User: The target is L-dopachrome isomerase from Marasmiineae. The site mixes greasy side chains, exposed loop backbone and charges of both signs. How can a nanobody cover the grease without stranding polar groups?

Target: MPIIELTTNVKAPDAKAFTTALSQKSAEILGMTKYVTVTYKYDESMIFGGTYDPAFTMNVLTVLGIPTEKNAGFSQGFFEFFEKELGVPNDRGYIVFNDPGADRLGYKGTTFNIILASMPSRD

Starting nanobody: EVQLVESGGGLVQTGDSLRLSCAASGSIATPNLMAWFRQAPGKQRELVARVSAGGRTYYADFAKVRFTISRDTAKQTVYLQMSSLRPEDTAVYYCAVIEFPDAYWGQGTQVTVSS

Backbone model:
Amino acid sequence: MPIIELTTNVKAPDAKAFTTALSQKSAEILGMTKYVTVTYKYDESMIFGGTYDPAFTMNVLTVLGIPTEKNAGFSQGFFEFFEKELGVPNDRGYIVFNDPGADRLGYKGTTFNIILASMPSRD
Amino acid sequence: EVQLVESGGGLVQTGDSLRLSCAASGSIATPNLMAWFRQAPGKQRELVARVSAGGRTYYADFAKVRFTISRDTAKQTVYLQMSSLRPEDTAVYYCAVIEFPDAYWGQGTQVTVSS
Repeated sequence: MPIIELTTNVKAPDAKAFTTALSQKSAEILGMTKYVTVTYKYDESMIFGGTYDPAFTMNVLTVLGIPTEKNAGFSQGFFEFFEKELGVPNDRGYIVFNDPGADRLGYKGTTFNIILASMPSRD
Repeated sequence: EVQLVESGGGLVQTGDSLRLSCAASGSIATPNLMAWFRQAPGKQRELVARVSAGGRTYYADFAKVRFTISRDTAKQTVYLQMSSLRPEDTAVYYCAVIEFPDAYWGQGTQVTVSS
């Protein structure tokens, strides 16, 4: 259930094919088997380091958290993917690994905090 | 298959401290929560505390002051430090690993707090 929010000044030729590939790649990188949500936003006006050359920013949000010591490997996997798929050099993007907390994530008309507190046993 | 083994329960007196441990074996998804729940006789199971894979914690109101959750990610182990124990803390304490929507549960460890 991680949420991937990508913004870039590089236009993907087929946005849905790109988000499908990013969803699959994100699951591979993060060690997930299910439920990676991806949004892709093209913003031609994005400036990075004073230029409009290819760049990106990305949030990786999960209330389940990610061990901090794994972030360097995750970052490398994503930067390799974006260089290959978008042509963005590995020094022209930022990735935020973010856990907003379960009380700050809404789902099913309530918060994830309430949902997690009531999870049934799965014997 | 994830298997969970709790330990550290026992009989203690009001005011005592206990440290519960829970070790998970098997493959766990990288994003996960580890949690402690408890169930007293005749009551519903309730969350005590949880900790994310990145270290973010959450506590039930009754646990906020007296209990501390922590985890050792390399050992796949979660701990619950309980202090200033009271008779109403008497329950079976269950460890859980949450990889939403899936959850895995241990068999529980008994904590009994006498007056």

Reply: It has to match shape while replacing the hydrogen bonds that displaced water supplied. All structures and outcomes here come from computation, not measurement. Numbering is sequential along each chain, with no antibody scheme, and each mutant's edits are made to the parent, the best binder so far.

User: Would D102Y, in CDR3, outcompete the starting parent?

Reply: No, it is predicted to lose badly. Binder D102 forms salt bridges with target K34 and R122, and the mutant has no reliable pose. Tyrosine's bulk and missing charge probably suit this positive patch poorly.

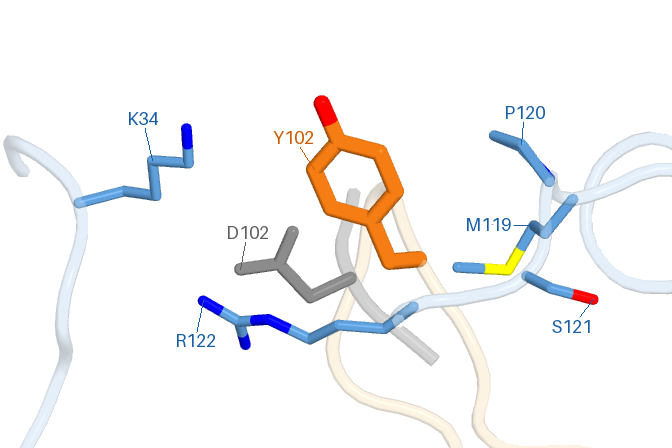
D102Y beside target K34 and R122, with the old side chain gray, the new one orange and target residues blue. Each close-up shows one of several predicted models, with close polar atoms joined by dashes; the description keeps to bonds found in a majority of the models.

User: Does R56Y, in CDR2, enhance affinity, reduce it or leave it alone?

Reply: It sharply reduces predicted affinity. Binder R56 grips target D99 through a salt bridge and a backbone hydrogen bond. Tyrosine cannot pair charges, which may explain why no convincing complex emerges.

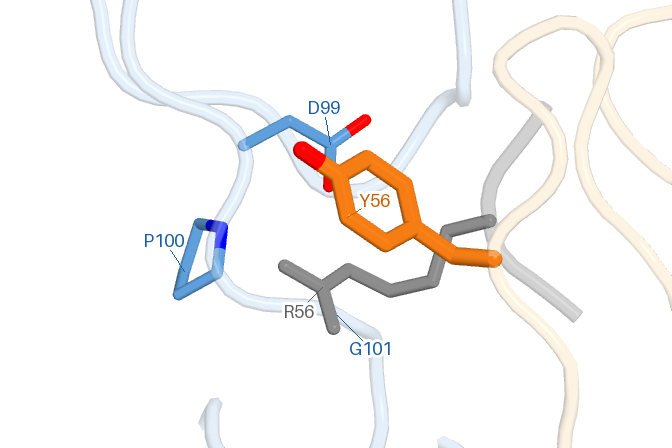
R56Y near target D99 and G101.

User: Can T30W, in CDR1, out-bind the parent?

Reply: No, it is expected to fall short. Binder T30 hydrogen-bonds to target L30's backbone and rests against P67 and F74. The mutant's placement is uncertain; tryptophan may be too large here.

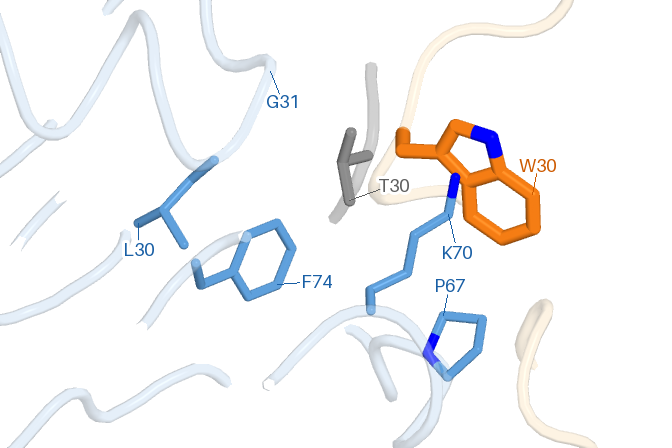
T30W by target L30, P67 and F74.

User: Is L33I/S52N better, worse or a tie?

Reply: Better, as modelled. In CDR1, binder I33 keeps leucine's contacts with target L64 and L116. In CDR2, N52 still touches L64 but loses serine's hydrogen bond to D99. Binder P31 gains packing and G54 bonds to target G65's backbone, while T30 lets go. Neither edit can be credited alone, and both carry forward.

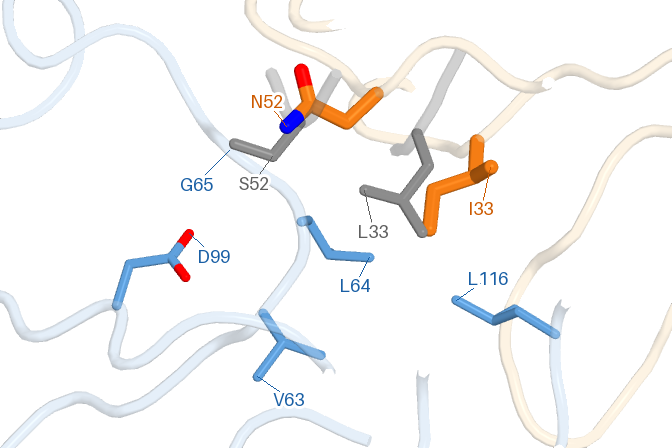
L33I/S52N near target L64, D99 and L116.

User: Would A53E, in CDR2, be worth keeping?

Reply: No, predicted binding declines steeply. Binder A53 makes a backbone hydrogen bond with target L64, and the mutant finds no dependable pose. So close an approach probably leaves little room for a long, charged side chain.

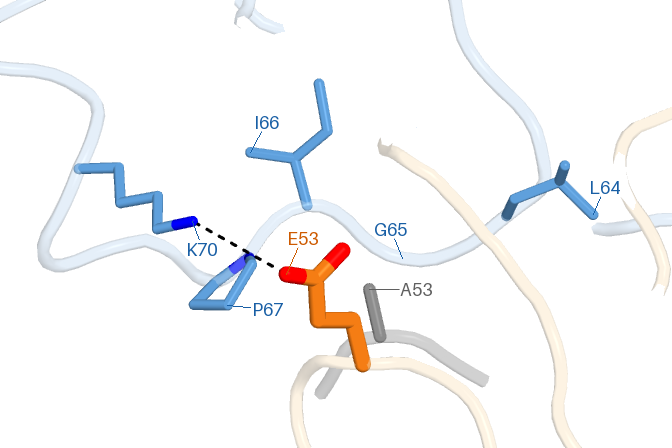
A53E against target L64 through P67.

User: Which binds more strongly, A53S or the parent?

Reply: The mutant, by prediction. Binder S53 keeps the bond to target L64 and adds packing on G65, I66 and P67, suggesting that serine fits this shallow space. Binder T30 regains contact and N32 bonds to L64's backbone, though G54's bond and some P31 packing go. The edit joins the parent.

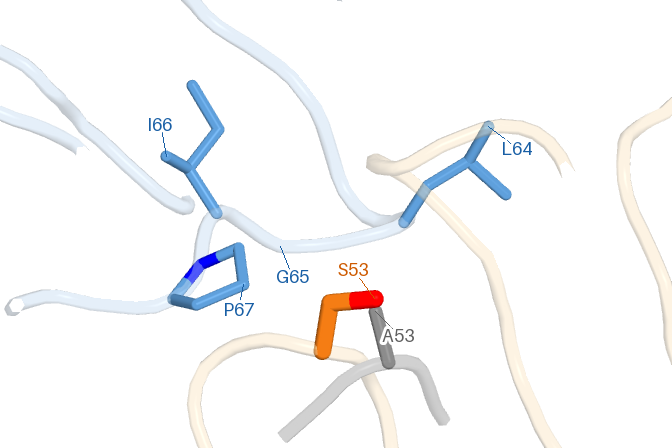
A53S beside target L64, G65, I66 and P67.

User: Would A29S/R50I outcompete the parent?

Reply: No, it is expected to lose heavily. In CDR1, binder A29 touches target M32, whereas serine makes no lasting contact. In CDR2, R50 hydrogen-bonds to target N113 and lies against L116; isoleucine only grazes A102 and L116. The pose shifts and binder T30 loses its hold. The missing hydrogen bond is a plausible cause, but the edits are not separated.

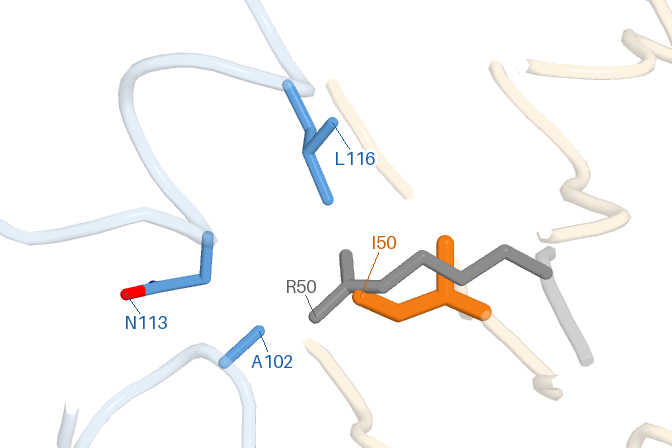
R50I near target A102, N113 and L116.

User: How would you classify N52S?

Reply: Strongly affinity-reducing, in the model. In this parent, binder N52 hydrogen-bonds to target D99 and V63's backbone while touching L64 and G65. Reverting leaves no trustworthy pose. The starting binder accommodates serine, so the need for asparagine's longer reach may depend on its changed neighbours.

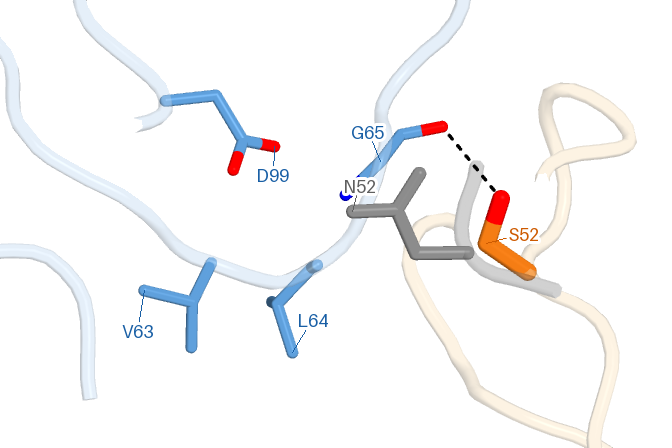
N52S by target V63, L64 and D99.

User: Can N52H out-bind the parent?

Reply: No, it is predicted to fall far short. Binder H52 keeps target V63 and L64 but loses D99 and G65, and CDR1's contacts rearrange. The ring may fit less well than an amide. Losing D99 alone is an incomplete explanation, since L33I/S52N also lacks that bond.

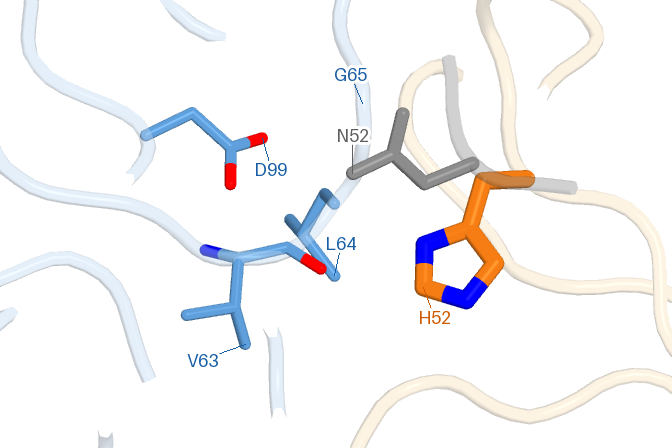
N52H by target V63, G65 and D99.

User: Better, worse or tie for I98D, in CDR3?

Reply: Much worse, computationally, with no credible pose. Binder I98 nestles against target L116 and M119. Aspartate would probably pay heavily to shed water among these greasy side chains.

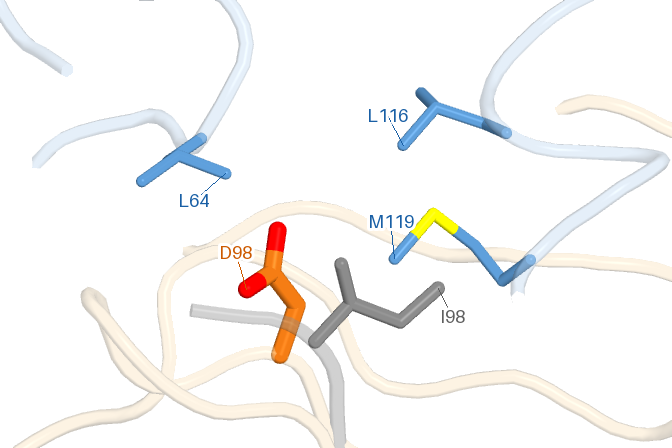
I98D laid onto the parent's pose, near target L116 and M119.

User: Is A29E/P31I, in CDR1, worth adopting?

Reply: Not especially; predicted binding barely changes. Binder E29 keeps target M32 and adds hydrogen bonds to T33 and a salt bridge with K34. I31 retains target L64 and trades M32 for L30, while binder N32 loses its backbone bond. Gains and losses may cancel, and the parent stays.

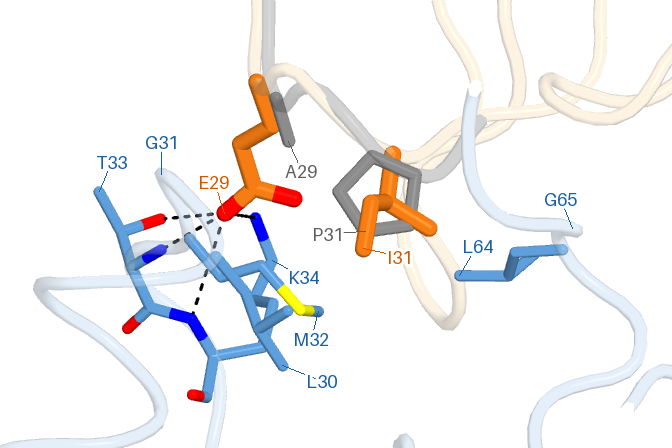
A29E/P31I near target L30, M32, T33, K34 and L64.

User: How does S53A/F100D rank against the parent?

Reply: They look equivalent in the predictions. Binder A53 keeps serine's contacts. In CDR3, F100 lies against target M1, Y107, F112, I115 and M119; aspartate instead touches M1 and K34 and hydrogen-bonds to M1's backbone. That polar foothold may offset the lost packing. Neither edit is kept.

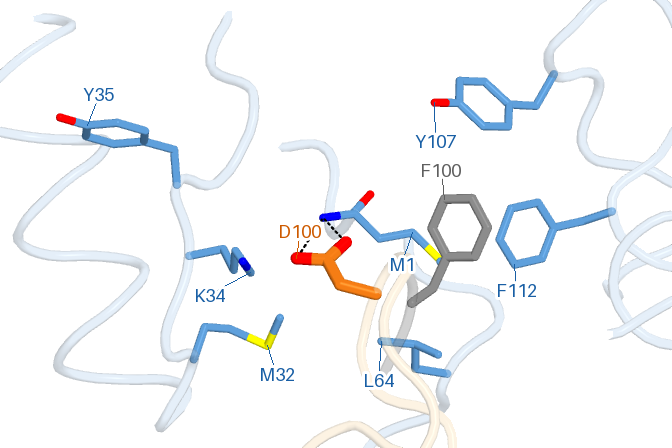
F100D near target M1, K34, Y107 and F112.

User: Would I33A/S53L outcompete the parent?

Reply: No, it is predicted to lose by a wide margin, with no settled pose. Alanine could leave a gap where binder I33 meets target L64 and L116, and leucine could crowd the loop that binder S53 hugs. Either might be responsible.

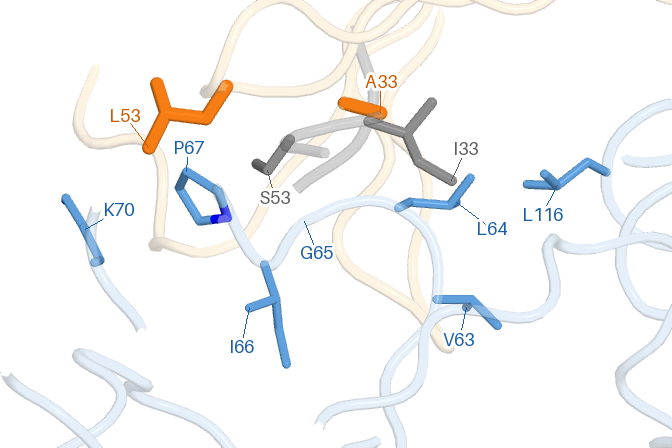
I33A/S53L near target L64, P67 and L116.

User: What does N32R/S53A do to affinity?

Reply: It greatly reduces computed affinity, and no pose is convincing. Binder N32, in CDR1, and S53 both bond backbone to backbone with target L64. Since other designs tolerate A53, the bulky, charged arginine is the likelier cause, though it is not tested alone.

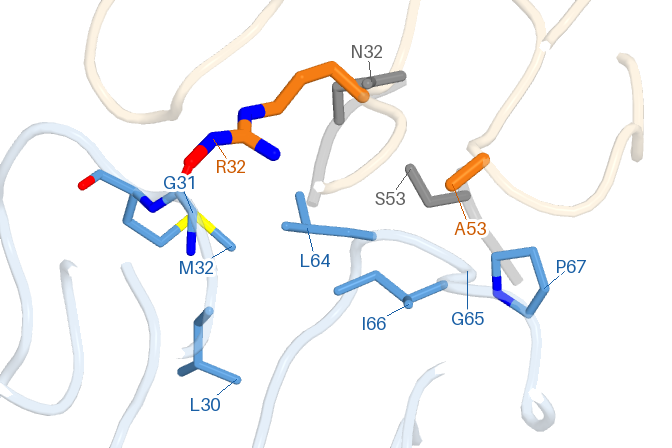
N32R/S53A around target L64 and G65.

User: Can G54A/R56N, in CDR2, out-bind the parent?

Reply: No, the model has it falling short. Binder G54 only brushes the target loop, and alanine settles against G65. N56 hydrogen-bonds to target D99 but lacks arginine's salt bridge and G101 contact. This fits a preference for positive charge, although alanine may contribute.

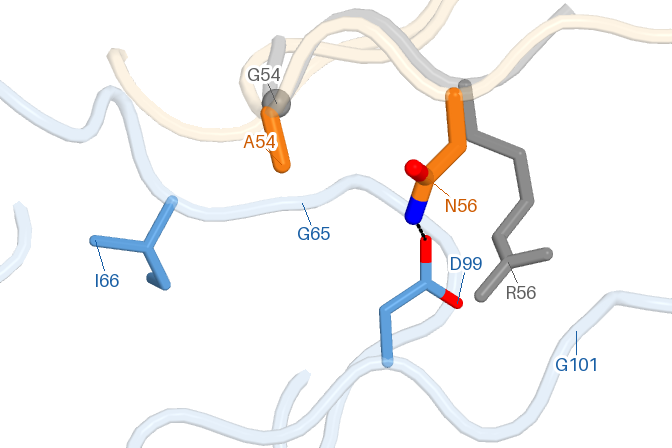
G54A/R56N near target G65, D99 and G101.

User: Is T30I/P31L better, worse or a tie?

Reply: Better, by prediction. Binder I30 gives up threonine's backbone bond to target G31 and only skims P67, K70 and F74. L31 keeps proline's contacts with target M32 and L64 and adds L30, P67 and F74. Filling that greasy hollow plausibly outweighs the losses, which include binder N32's backbone bond. The edits carry forward as a pair, their separate effects unknown.

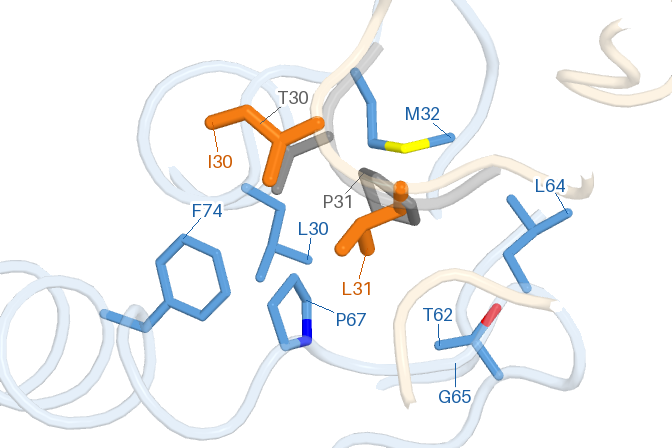
T30I/P31L by target L30, M32, L64, P67 and F74.

User: Would L31W/S53G be worth keeping?

Reply: No, expected binding drops sharply. Binder W31 gains target I66, K70 and a hydrogen bond to L30's backbone, but loses leucine's packing on L30 and F74. G53 keeps the bond to target L64 but loses G65 and P67. An oversized ring, a looser loop or both may be at fault.

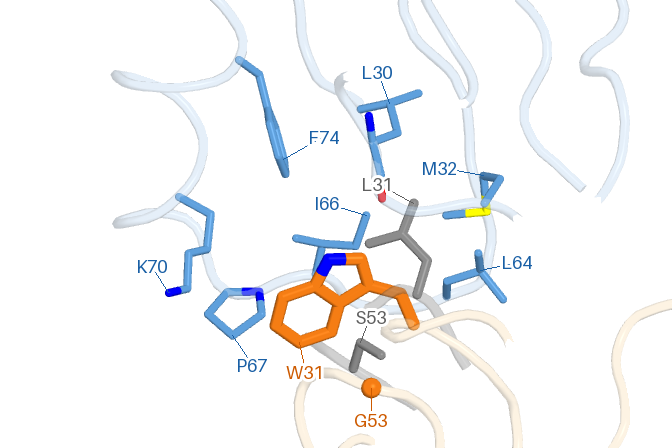
L31W/S53G near target L30, L64, P67 and F74.

User: Which binds more strongly, T57I or the parent?

Reply: Neither; they are modelled as about equal. Binder position 57, in CDR2, has no consistent target contact with either side chain, so the parent stays.

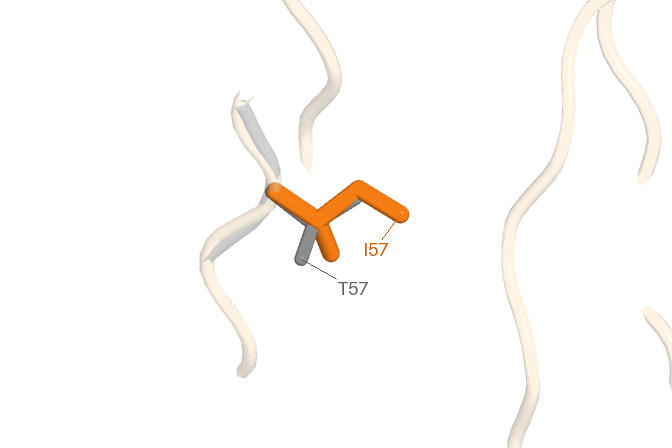
T57I, with no target residue close enough to draw.

User: Would L31K/Y58A outcompete the parent?

Reply: No, it is predicted to lose badly, without a reliable pose. Lysine would bring charge into the hollow binder L31 fills, while alanine removes the CDR2 ring resting on target N113. Both could hurt.

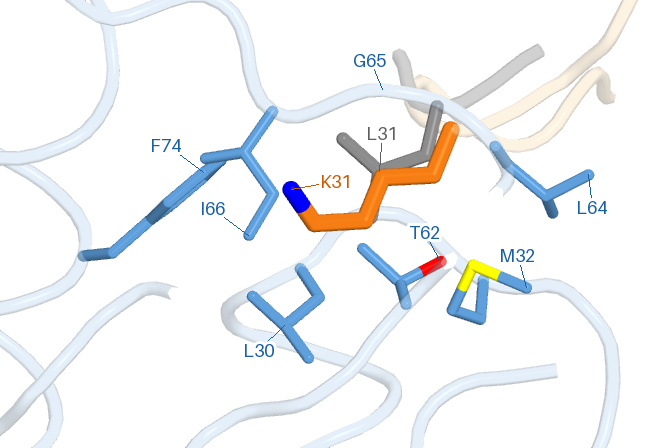
L31K near target L30, M32, L64 and F74.

User: Which design comes out best?

Reply: The one carrying T30I/P31L/L33I/S52N/A53S. It has a confidently modelled interface and is predicted to bind far better than the start.

Final nanobody: EVQLVESGGGLVQTGDSLRLSCAASGSIAILNIMAWFRQAPGKQRELVARVNSGGRTYYADFAKVRFTISRDTAKQTVYLQMSSLRPEDTAVYYCAVIEFPDAYWGQGTQVTVSS

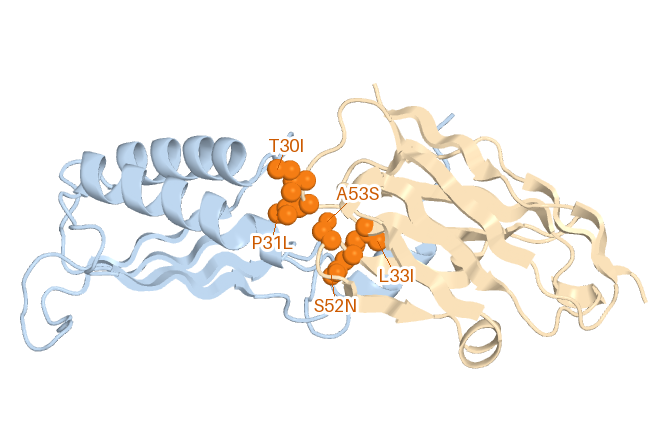
The final complex, with the target pale blue, the binder pale orange and side chains changed from the start as orange spheres.

User: What does this target want from a binder?

Reply: The predictions favor medium-sized hydrophobic side chains on its greasy surface: binder L31 in the hollow around target M32, L64 and F74, I33 against L64 and L116, and I98 against L116 and M119. Framework F37, L47 and W105 extend the contact along target A117 to S121.

Along the target's V63 to P67 loop, they favor compact polar residues: asparagine at binder 52 and serine at 53. Around this core, binder R56 pairs with target D99, binder D102 with K34, and binder R50 and Y58 meet N113.

Binder positions 29, 57 and 100 look more forgiving, though 29 and 100 change only alongside other edits. The predictions argue against removing the charges at 56 and 102, putting acid at 53 or 98, or placing tryptophan at 30 and, less certainly, bulky or charged residues at 31 and 32.